# Reading a nanobody interface on 5-hydroxyisourate hydrolase

5-Hydroxyisourate hydrolase is an enzyme of uric acid breakdown. The site considered here spans several strands and their neighboring loops, and mixes hydrophobic side chains with charged ones.

Target sequence: MAESRISTHVLDIAQGRPAQGMPITLEGQGLAGIWTVLGKSRTDMDGRSDDLYPANLRLQAGIYRLTFEVSTYFRSQNVTTFYPEVVVLFSLRDVTQPYHIPLLLSPFGYSTYRGS

Starting nanobody: QVQLQESGGGLVQAGGSLRLSCAASGRTISNYFMGWYRQAPGKEREFVATILSPANIHYADSVKGRFTISRDNAKNTVYLQMNSLKPEDTAVYYCAAVDLRPRYDRGGGGSAYFYWGQGTQVTVSS

In silico complex, binder last:
């Protein structure tokens, strides 16, 4: 089952819980280097998003970015953060493979990596 | 369901050491994000240390250089070695776990729920 080829999972490691309700934007880069919005989502109650783009959109090999609106999330928690947003740039070489890109987040630091 | 049980807490003099253990049952935790958190009376729960893999370990500034998180996947257990303990380290220490694997991986619909242990008291006397 490969419903989405790009997914993410955001953990609020400072509070020890999933980061629910975080707005996320997925963009793809076109031939002229122009960024096109492919979809917008909010993380669910588990801090996950696998609905980042329309199901009928065929992904192509190329450069993509995820933008996490971290200040929006932390503001709803009454927490001050260093980051207005976090942007993760990544390449899709094999569009038949899934790409899971978690974000481990605190107000003053983060980690990201390609998961399975 | 993952169940977590902390042990190793107790009373220790300032400058001393303790080693906390967090034994997991119900599921293998080798792929889980694991962490230690603590809560002193009247204070909010605070992050202490986390481990996803040997290459992804984080510490709170207040414990960096004094505390070491590790995991033993064969024993399904996570540890927190606490050295050079201070009175301000006094708190209930909680173990936490969450499965970060994508939903399409084994287990279907994988939950991101944080599983928490019941906590173990650490008291550091002057």
């Amino acid at each position: 089952m490969a419903e989405s080829r790009i997914s993410t999972h955001v953990l609020d490691i400072a509070q020890g819980r999933p980061a629910q309700g975080m707005p996320i934007t997925l963009e793809g880069q076109g031939l002229a280097g122009i960024w096109t919005v492919l979809g917008k989502s909010r993380t669910d109650m588990d801090g996950r998003s696998d609905d980042l783009y329309p199901a009928n959109l065929r992904l192509q090999a190329g450069i993509y970015r995820l933008t996490f609106e971290v200040s929006t999330y932390f503001r709803s928690q009454n927490v001050t953060t260093f980051y207005p947003e976090v942007v993760v740039l990544f390449s899709l070489r094999d569009v038949t493979q899934p790409y899971h890109i978690p974000l481990l987040l605190s107000p003053f630091g983060y980690s990201t990596y390609r998961g399975s | 369901q993952v169940q977590l049980q902390e042990s190793g807490g107790g009373l220790v003099q300032a400058g001393g050491s303790l080693r906390l253990s967090c034994a997991a049952s119900g599921r293998t935790i080798s792929n889980y994000f694991m962490g230690w958190y603590r809560q002193a009376p009247g204070k909010e729960r605070e992050f202490v240390a986390t481990i996803l893999s040997p290459a992804n370990i984080h510490y709170a500034d207040s414990v960096k250089g004094r505390f070491t998180i590790s995991r033993d996947n064969a024993k399904n257990t996570v540890y927190l070695q606490m050295n050079s303990l201070k009175p301000e380290d006094t708190a209930v220490y909680y173990c936490a776990a969450v499965d970060l694997r994508p939903r399409y991986d084994r287990g279907g619909g994988g939950s991101a729920y944080f599983y928490w242990g019941q906590g173990t008291q650490v008291t550091v006397s002057s």

Every structure and outcome below comes from a computer prediction, and none has been confirmed by experiment. Residues are numbered sequentially along each chain, without an antibody numbering scheme.

In the starting model, the nanobody's framework meets the target's Ile13 to Gly16 stretch. Its long third binding loop, CDR3, reaches across target Leu11, Arg48 and His100 and a cluster of aspartates, while CDR1 and CDR2 touch target Leu104 and Tyr113, respectively. Each variant is made from, and compared with, the best design so far, called the incumbent.

## CDR3 and the hydrophobic patch

V98I, in CDR3, is predicted to bind far more weakly and is dropped. Binder Val98 rests against target Leu11, whereas the isoleucine variant cannot be placed reliably on the target. Isoleucine is only one carbon larger, which suggests a snug spot with little spare room.

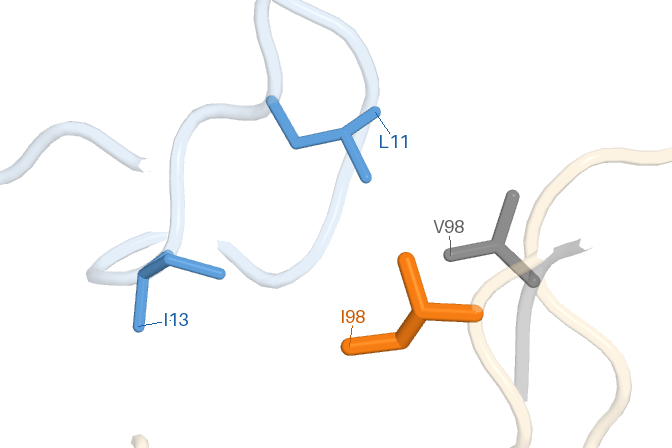
V98I beside target Leu11 and Ile13, with the old side chain gray, the new one orange and target residues blue, as in all the close-ups. In every panel, a dashed line is a polar contact in that particular model; the text follows the consensus of the predictions, so the two can differ.

R101W, further along CDR3, ranks far worse. Binder Arg101 makes a backbone hydrogen bond to target Arg48, and with tryptophan there is no dependable model of the complex. A backbone bond does not itself require arginine, so the contacts leave this loss unexplained. The bulky ring may disturb the loop's shape.

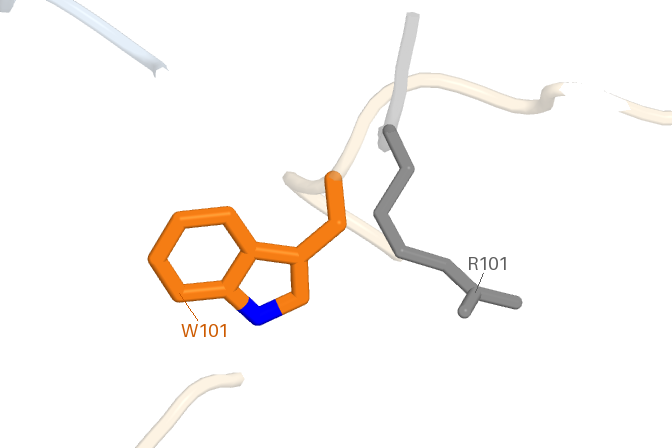
R101W, with no target residue near enough to be drawn.

F33L in CDR1 and A112S in CDR3 together are predicted to strengthen binding, and this variant becomes the incumbent. Binder Phe33 lies against target Leu11, Ile13 and Leu104, while leucine keeps only Leu104. Binder Ala112 touches target Asp46, but serine finds no lasting partner. A smaller hydrophobic side chain may fit more easily, or serine may suit an exposed position, but the pair cannot tell us which edit helps.

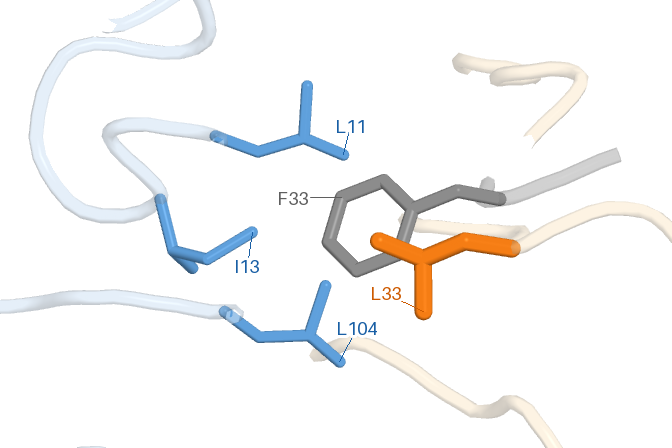
F33L with target Leu11, Ile13 and Leu104.

The CDR3 pair L100P and Y113L ranks worse and is set aside. Binder Leu100 nestles against the target's His9, Leu11 and Tyr113. Proline gives these up, keeping a backbone hydrogen bond to target His100, and binder Tyr104 also loses touch with target Pro98. The binder's own Tyr113 only grazes target Pro18 and Asp46, as its replacement does Arg48. Proline's lost packing and restricted backbone make it the likelier cause, though it is not tested alone.

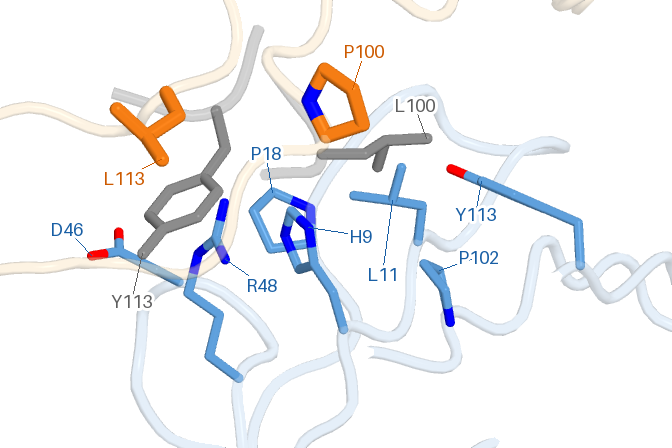
L100P and Y113L among target residues including His9, Leu11, Pro18, Asp46, Arg48 and Tyr113.

Combining V98I with G110L, also in CDR3, is predicted to weaken binding greatly, so the incumbent stays. Binder Gly110 has no consistent contact to lose, while Val98 sits on target Leu11. The variant yields no trustworthy arrangement, echoing V98I alone, which could account for the result without any effect from Leu110.

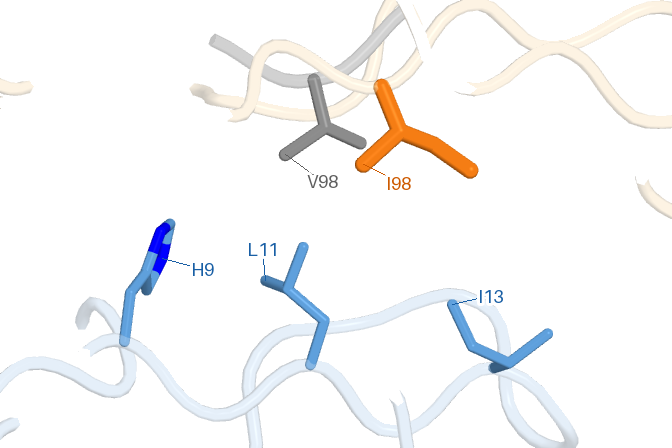
V98I with target His9, Leu11 and Ile13.

## CDR2 and the far end of CDR3

N56H, in CDR2, ranks about the same and is not kept. Binder Asn56 hydrogen bonds to target Ser111, whereas histidine leans on target Tyr113. Trading a polar bond for contact with an aromatic side chain appears to be an even exchange.

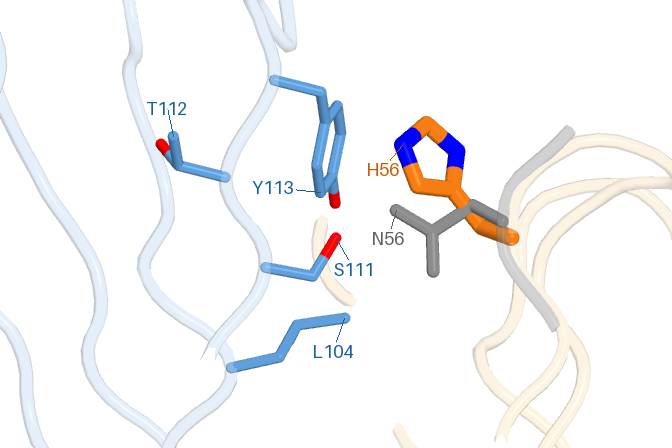
N56H near target Leu104, Ser111, Thr112 and Tyr113.

With S111H and F114Q in CDR3, the nanobody is predicted to bind more weakly, and neither edit is retained. Binder position 111 just brushes target Asp46 with either side chain. Binder Phe114, however, spreads its ring over target Leu11, Gly16, Arg17 and Pro18, and glutamine replaces this with a hydrogen bond to the Gly16 backbone. That bond probably cannot make up for the broad packing of a flat, nonpolar ring.

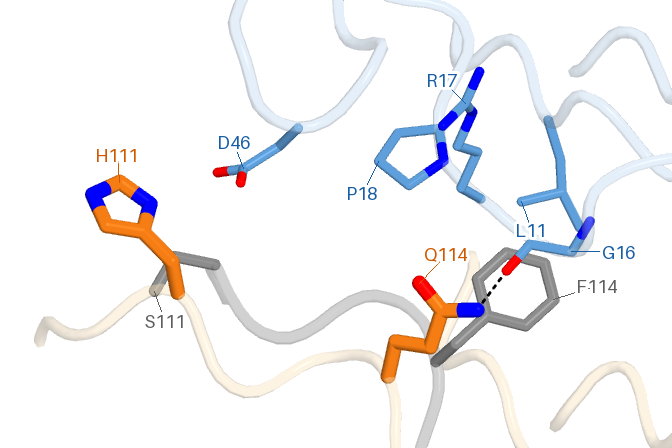
F114Q and S111H with target Leu11, Gly16, Arg17, Pro18 and Asp46.

Y113R, in the same stretch, ranks better and joins the incumbent. The binder's tyrosine makes only glancing contact with target Pro18 and Asp46, and arginine makes none that persists. A positive charge near an aspartate might suggest a salt bridge, but none is modelled, and the contacts do not explain the gain. Removing a large ring that does little packing may be what counts.

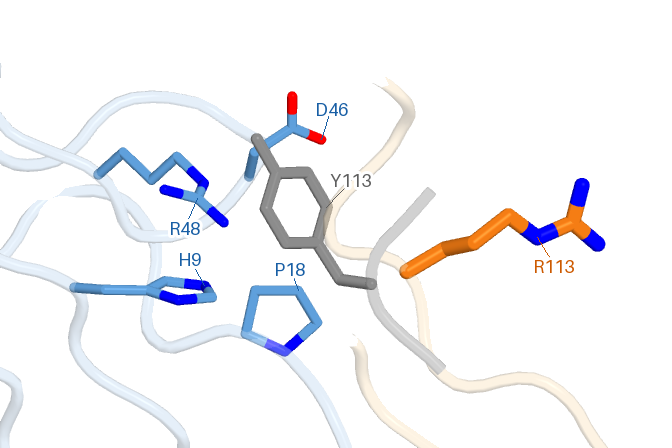
Y113R with target His9, Pro18, Asp46 and Arg48.

## The aspartate cluster and the middle of CDR3

L33V in CDR1 with R103S in CDR3 ranks far worse and is discarded. Binder Arg103 forms salt bridges with target Asp44, Asp46 and Asp50, and lies against Arg48 despite their shared charge. Short, neutral serine hardly reaches Arg48 and Asp50, and binder Val33 only skims target Leu104. Elsewhere, binder Arg45 gains a hydrogen bond to the target's Gln15 backbone and binder Thr50 meets target Ile13. The lost salt bridges probably dominate, although both edits remove contact.

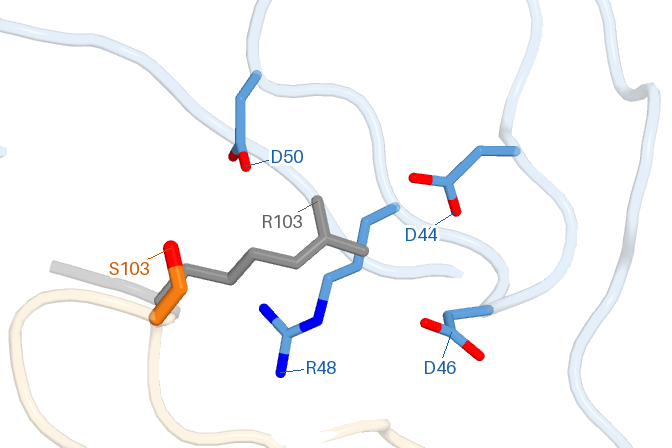
R103S with target Asp44, Asp46, Arg48 and Asp50.

L100I and Y104G, both in CDR3, leave predicted binding about unchanged, and the incumbent stands. Binder Ile100 keeps leucine's contact with target Tyr113 but gives up His9 and Leu11. Glycine removes the binder ring that lay against target Glu3 and Pro98. Either these contacts are worth little or the edits offset each other.

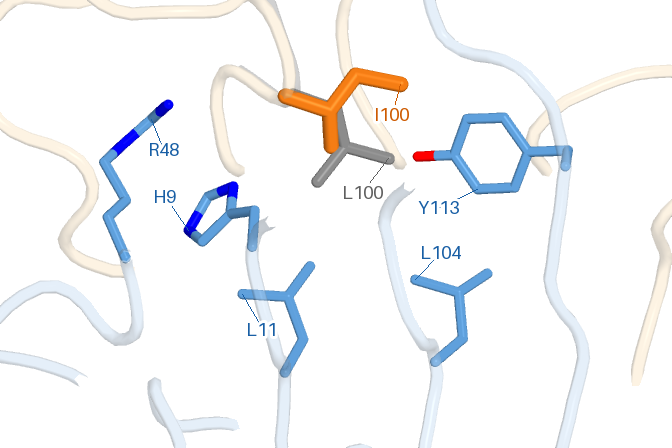
L100I with target His9, Leu11, Arg48, Leu104 and Tyr113.

Y104G alone also ranks level with the incumbent and is not adopted. Packing against target Glu3 and Pro98 dwindles to a faint touch on Glu3, so the ring appears dispensable. Comparison with the previous variant suggests that L100I is roughly neutral too. A contact can be visible in a model yet add little.

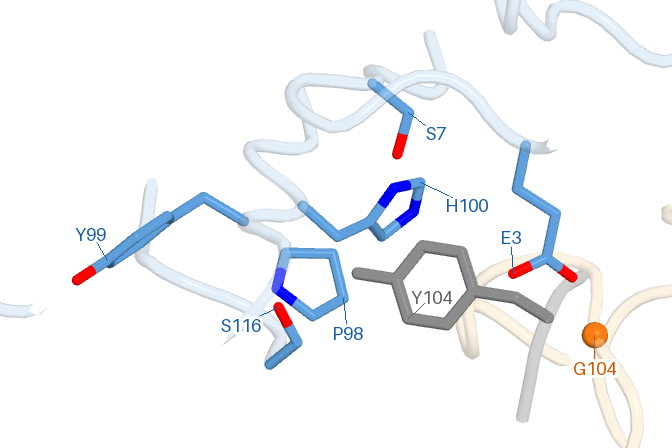
Y104G with target Glu3, Ser7, Pro98, Tyr99, His100 and Ser116.

P102G, in mid-CDR3, is predicted to weaken binding, so proline stays. Binder Pro102 presses against target His100, while glycine scarcely reaches His100 or Arg48. The neighboring binder Arg103 also loses its salt bridges to target Asp44 and Asp46, along with its close approach to Arg48's charge. Proline restricts the backbone and glycine frees it, so Pro102 plausibly helps aim the arginine at the aspartates.

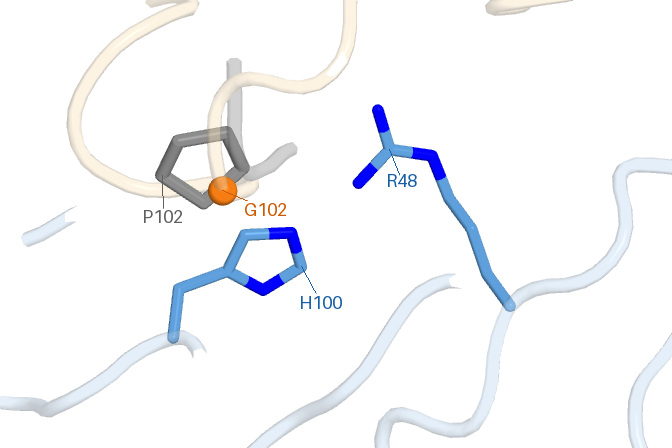
P102G beside target Arg48 and His100.

The variant carrying R101Y and R103H is predicted to bind far more weakly and goes no further. In the incumbent, binder Arg101 supplies a backbone hydrogen bond to target Arg48 and Arg103 engages the aspartates. The new complex is too uncertain for its contacts to be read. Either edit could be responsible: tyrosine puts a ring where tryptophan fared badly, and histidine is shorter than arginine and mostly uncharged.

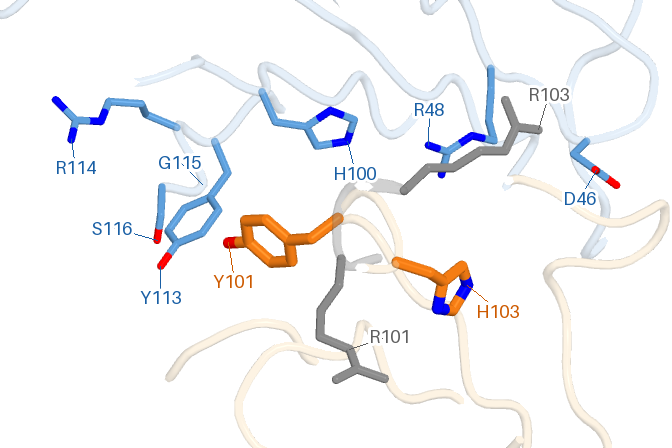
R103H and R101Y with target Asp46, Arg48, His100 and Tyr113 through Ser116.

## Around target Asp46 and Tyr113

L100V with R113E, both in CDR3, is predicted to bind more tightly and becomes the incumbent. Where binder Leu100 fits against target His9, Leu11 and Tyr113, valine only brushes these, along with Arg48 and His100. Binder Glu113 lightly touches target Asp46, where arginine had no stable partner. The contacts do not explain the gain, and neither edit is isolated. Still, both charges at binder position 113 have now appeared in improved variants, which argues against a specific charge pairing.

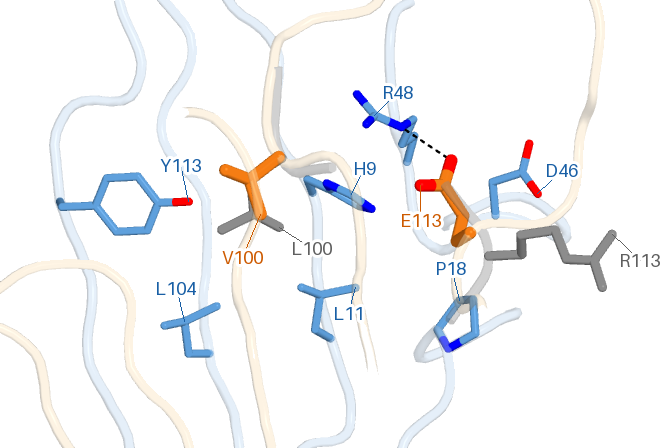
L100V and R113E with target His9, Leu11, Pro18, Asp46, Arg48, Leu104 and Tyr113.

S111H by itself makes no appreciable difference to the ranking and is left out. Serine and histidine at this CDR3 position both only graze target Asp46. Although the incumbent has since changed, this points to F114Q as the costly half of the earlier pair.

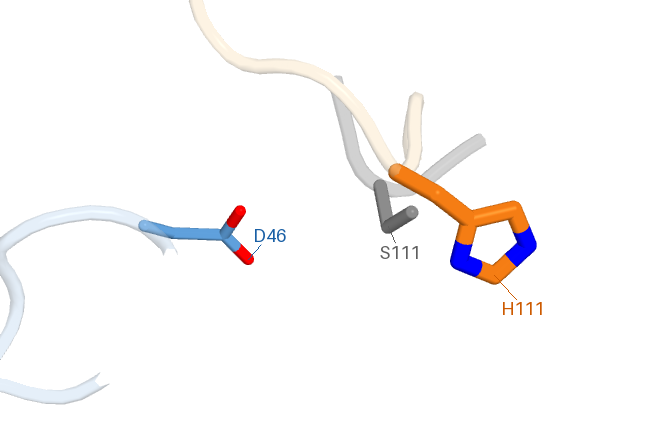
S111H beside target Asp46.

R101G with S111F ranks far worse, leaving the incumbent in place. Binder Gly101 keeps the backbone hydrogen bond to target Arg48, and Phe111, like serine, hardly meets target Asp46. Binder Val100 gains a backbone hydrogen bond to target His100, while binder Tyr104 loses a hydrogen bond to target Ser116. These shifts seem too modest to explain the drop. Since position 111 tolerates histidine, suspicion falls on losing Arg101, whose side chain may support the loop in a way that neither glycine nor aromatic rings can.

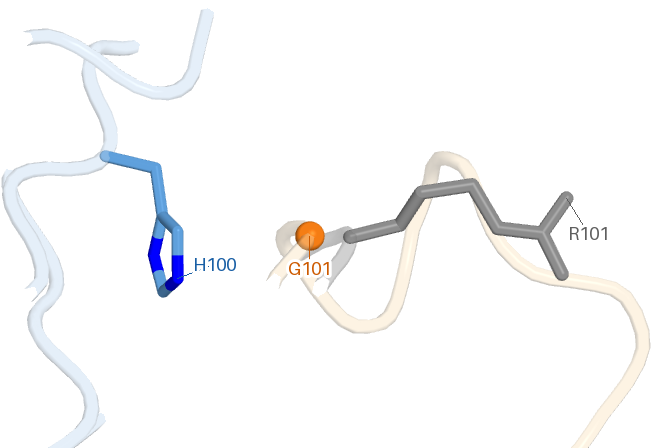
R101G beside target His100.

T28S in CDR1 and N56I in CDR2 are predicted to bind about as tightly as the incumbent and are not carried forward. Binder position 28 has no regular target contact either way. Ile56 swaps the hydrogen bond to target Ser111 for packing on target Tyr113, as histidine did, and binder His58 picks up a bond to that serine. This edge of the interface seems to accept several arrangements.

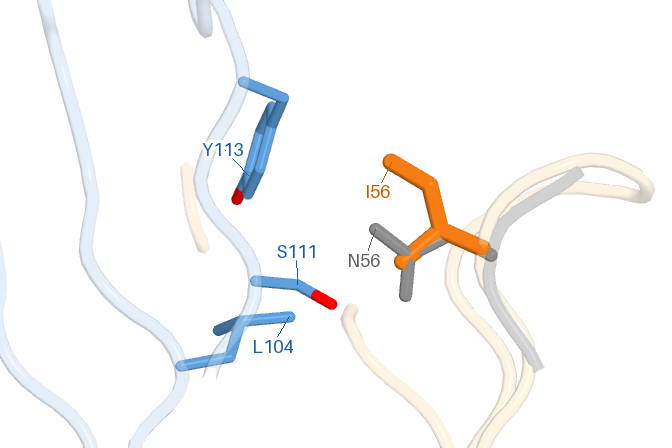
N56I with target Leu104, Ser111 and Tyr113.

R103D with E113Y, in CDR3, is predicted to weaken binding sharply and is rejected. The incumbent has Arg103's salt bridges and Glu113's slight contact with target Asp46, but the variant has no credible bound position. An aspartate facing target Asp44, Asp46 and Asp50 would be expected to turn attraction into repulsion. Restoring the binder's Tyr113 may add to the cost.

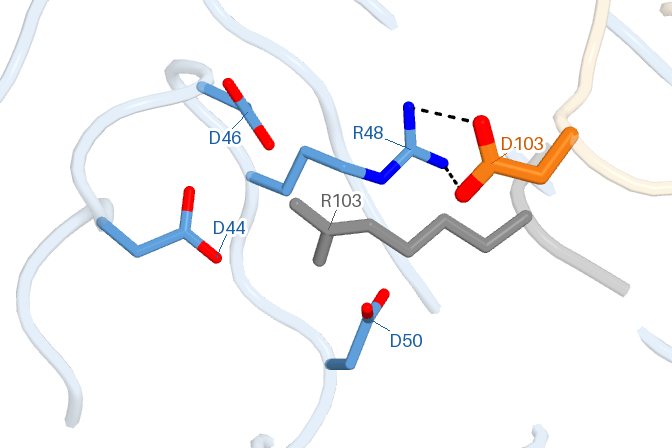
R103D with target Asp44, Asp46, Arg48 and Asp50.

## The whole interface

The best design overall is the variant that introduced L100V and R113E. It differs from the start by F33L, L100V, A112S and Y113E, ranks far better than the start, and has a confidently predicted interface.

Final nanobody: QVQLQESGGGLVQAGGSLRLSCAASGRTISNYLMGWYRQAPGKEREFVATILSPANIHYADSVKGRFTISRDNAKNTVYLQMNSLKPEDTAVYYCAAVDVRPRYDRGGGGSSEFYWGQGTQVTVSS

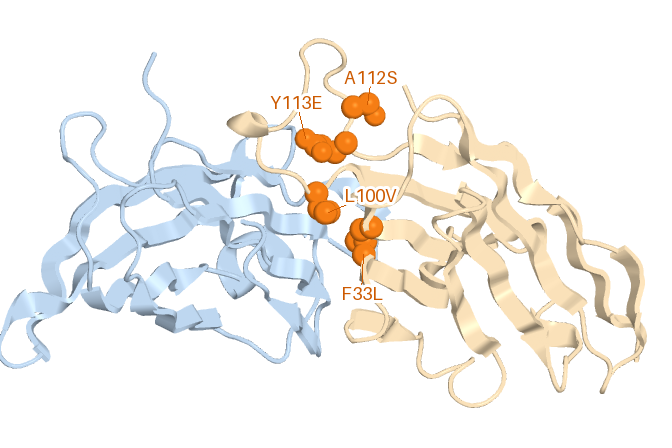
The whole final complex, with the target pale blue, the binder pale orange and side chains that differ from the start as orange spheres.

Against this target, the predictions favor a long, positive side chain at binder position 103, reaching target Asp44, Asp46 and Asp50. They also favor its neighbors as they are: Pro102 against target His100, and Arg101, which joins binder Asp99 in making backbone hydrogen bonds to target Arg48.

On the hydrophobic side, they favor compact Val98 on target Leu11 and aromatic Phe114 across target Leu11 and Gly16 to Pro18. The binder's Tyr37, Phe47 and Trp116 sit along the target's Ile13 to Gly16 stretch, and its Leu52 meets target Tyr113, though no variant tests these positions.

The better-ranked designs carry leucine at binder position 33, valine at 100 and serine at 112, each introduced as part of a pair, and a charged residue in place of tyrosine at 113. Binder positions 28, 56 and 104 tolerate the replacements tried, and 111 tolerates histidine.

The predictions argue against extra bulk at binder position 98, glycine at 102, and replacing either Arg101 or Arg103. Less directly, they also disfavor proline at 100 and glutamine in place of the ring at 114.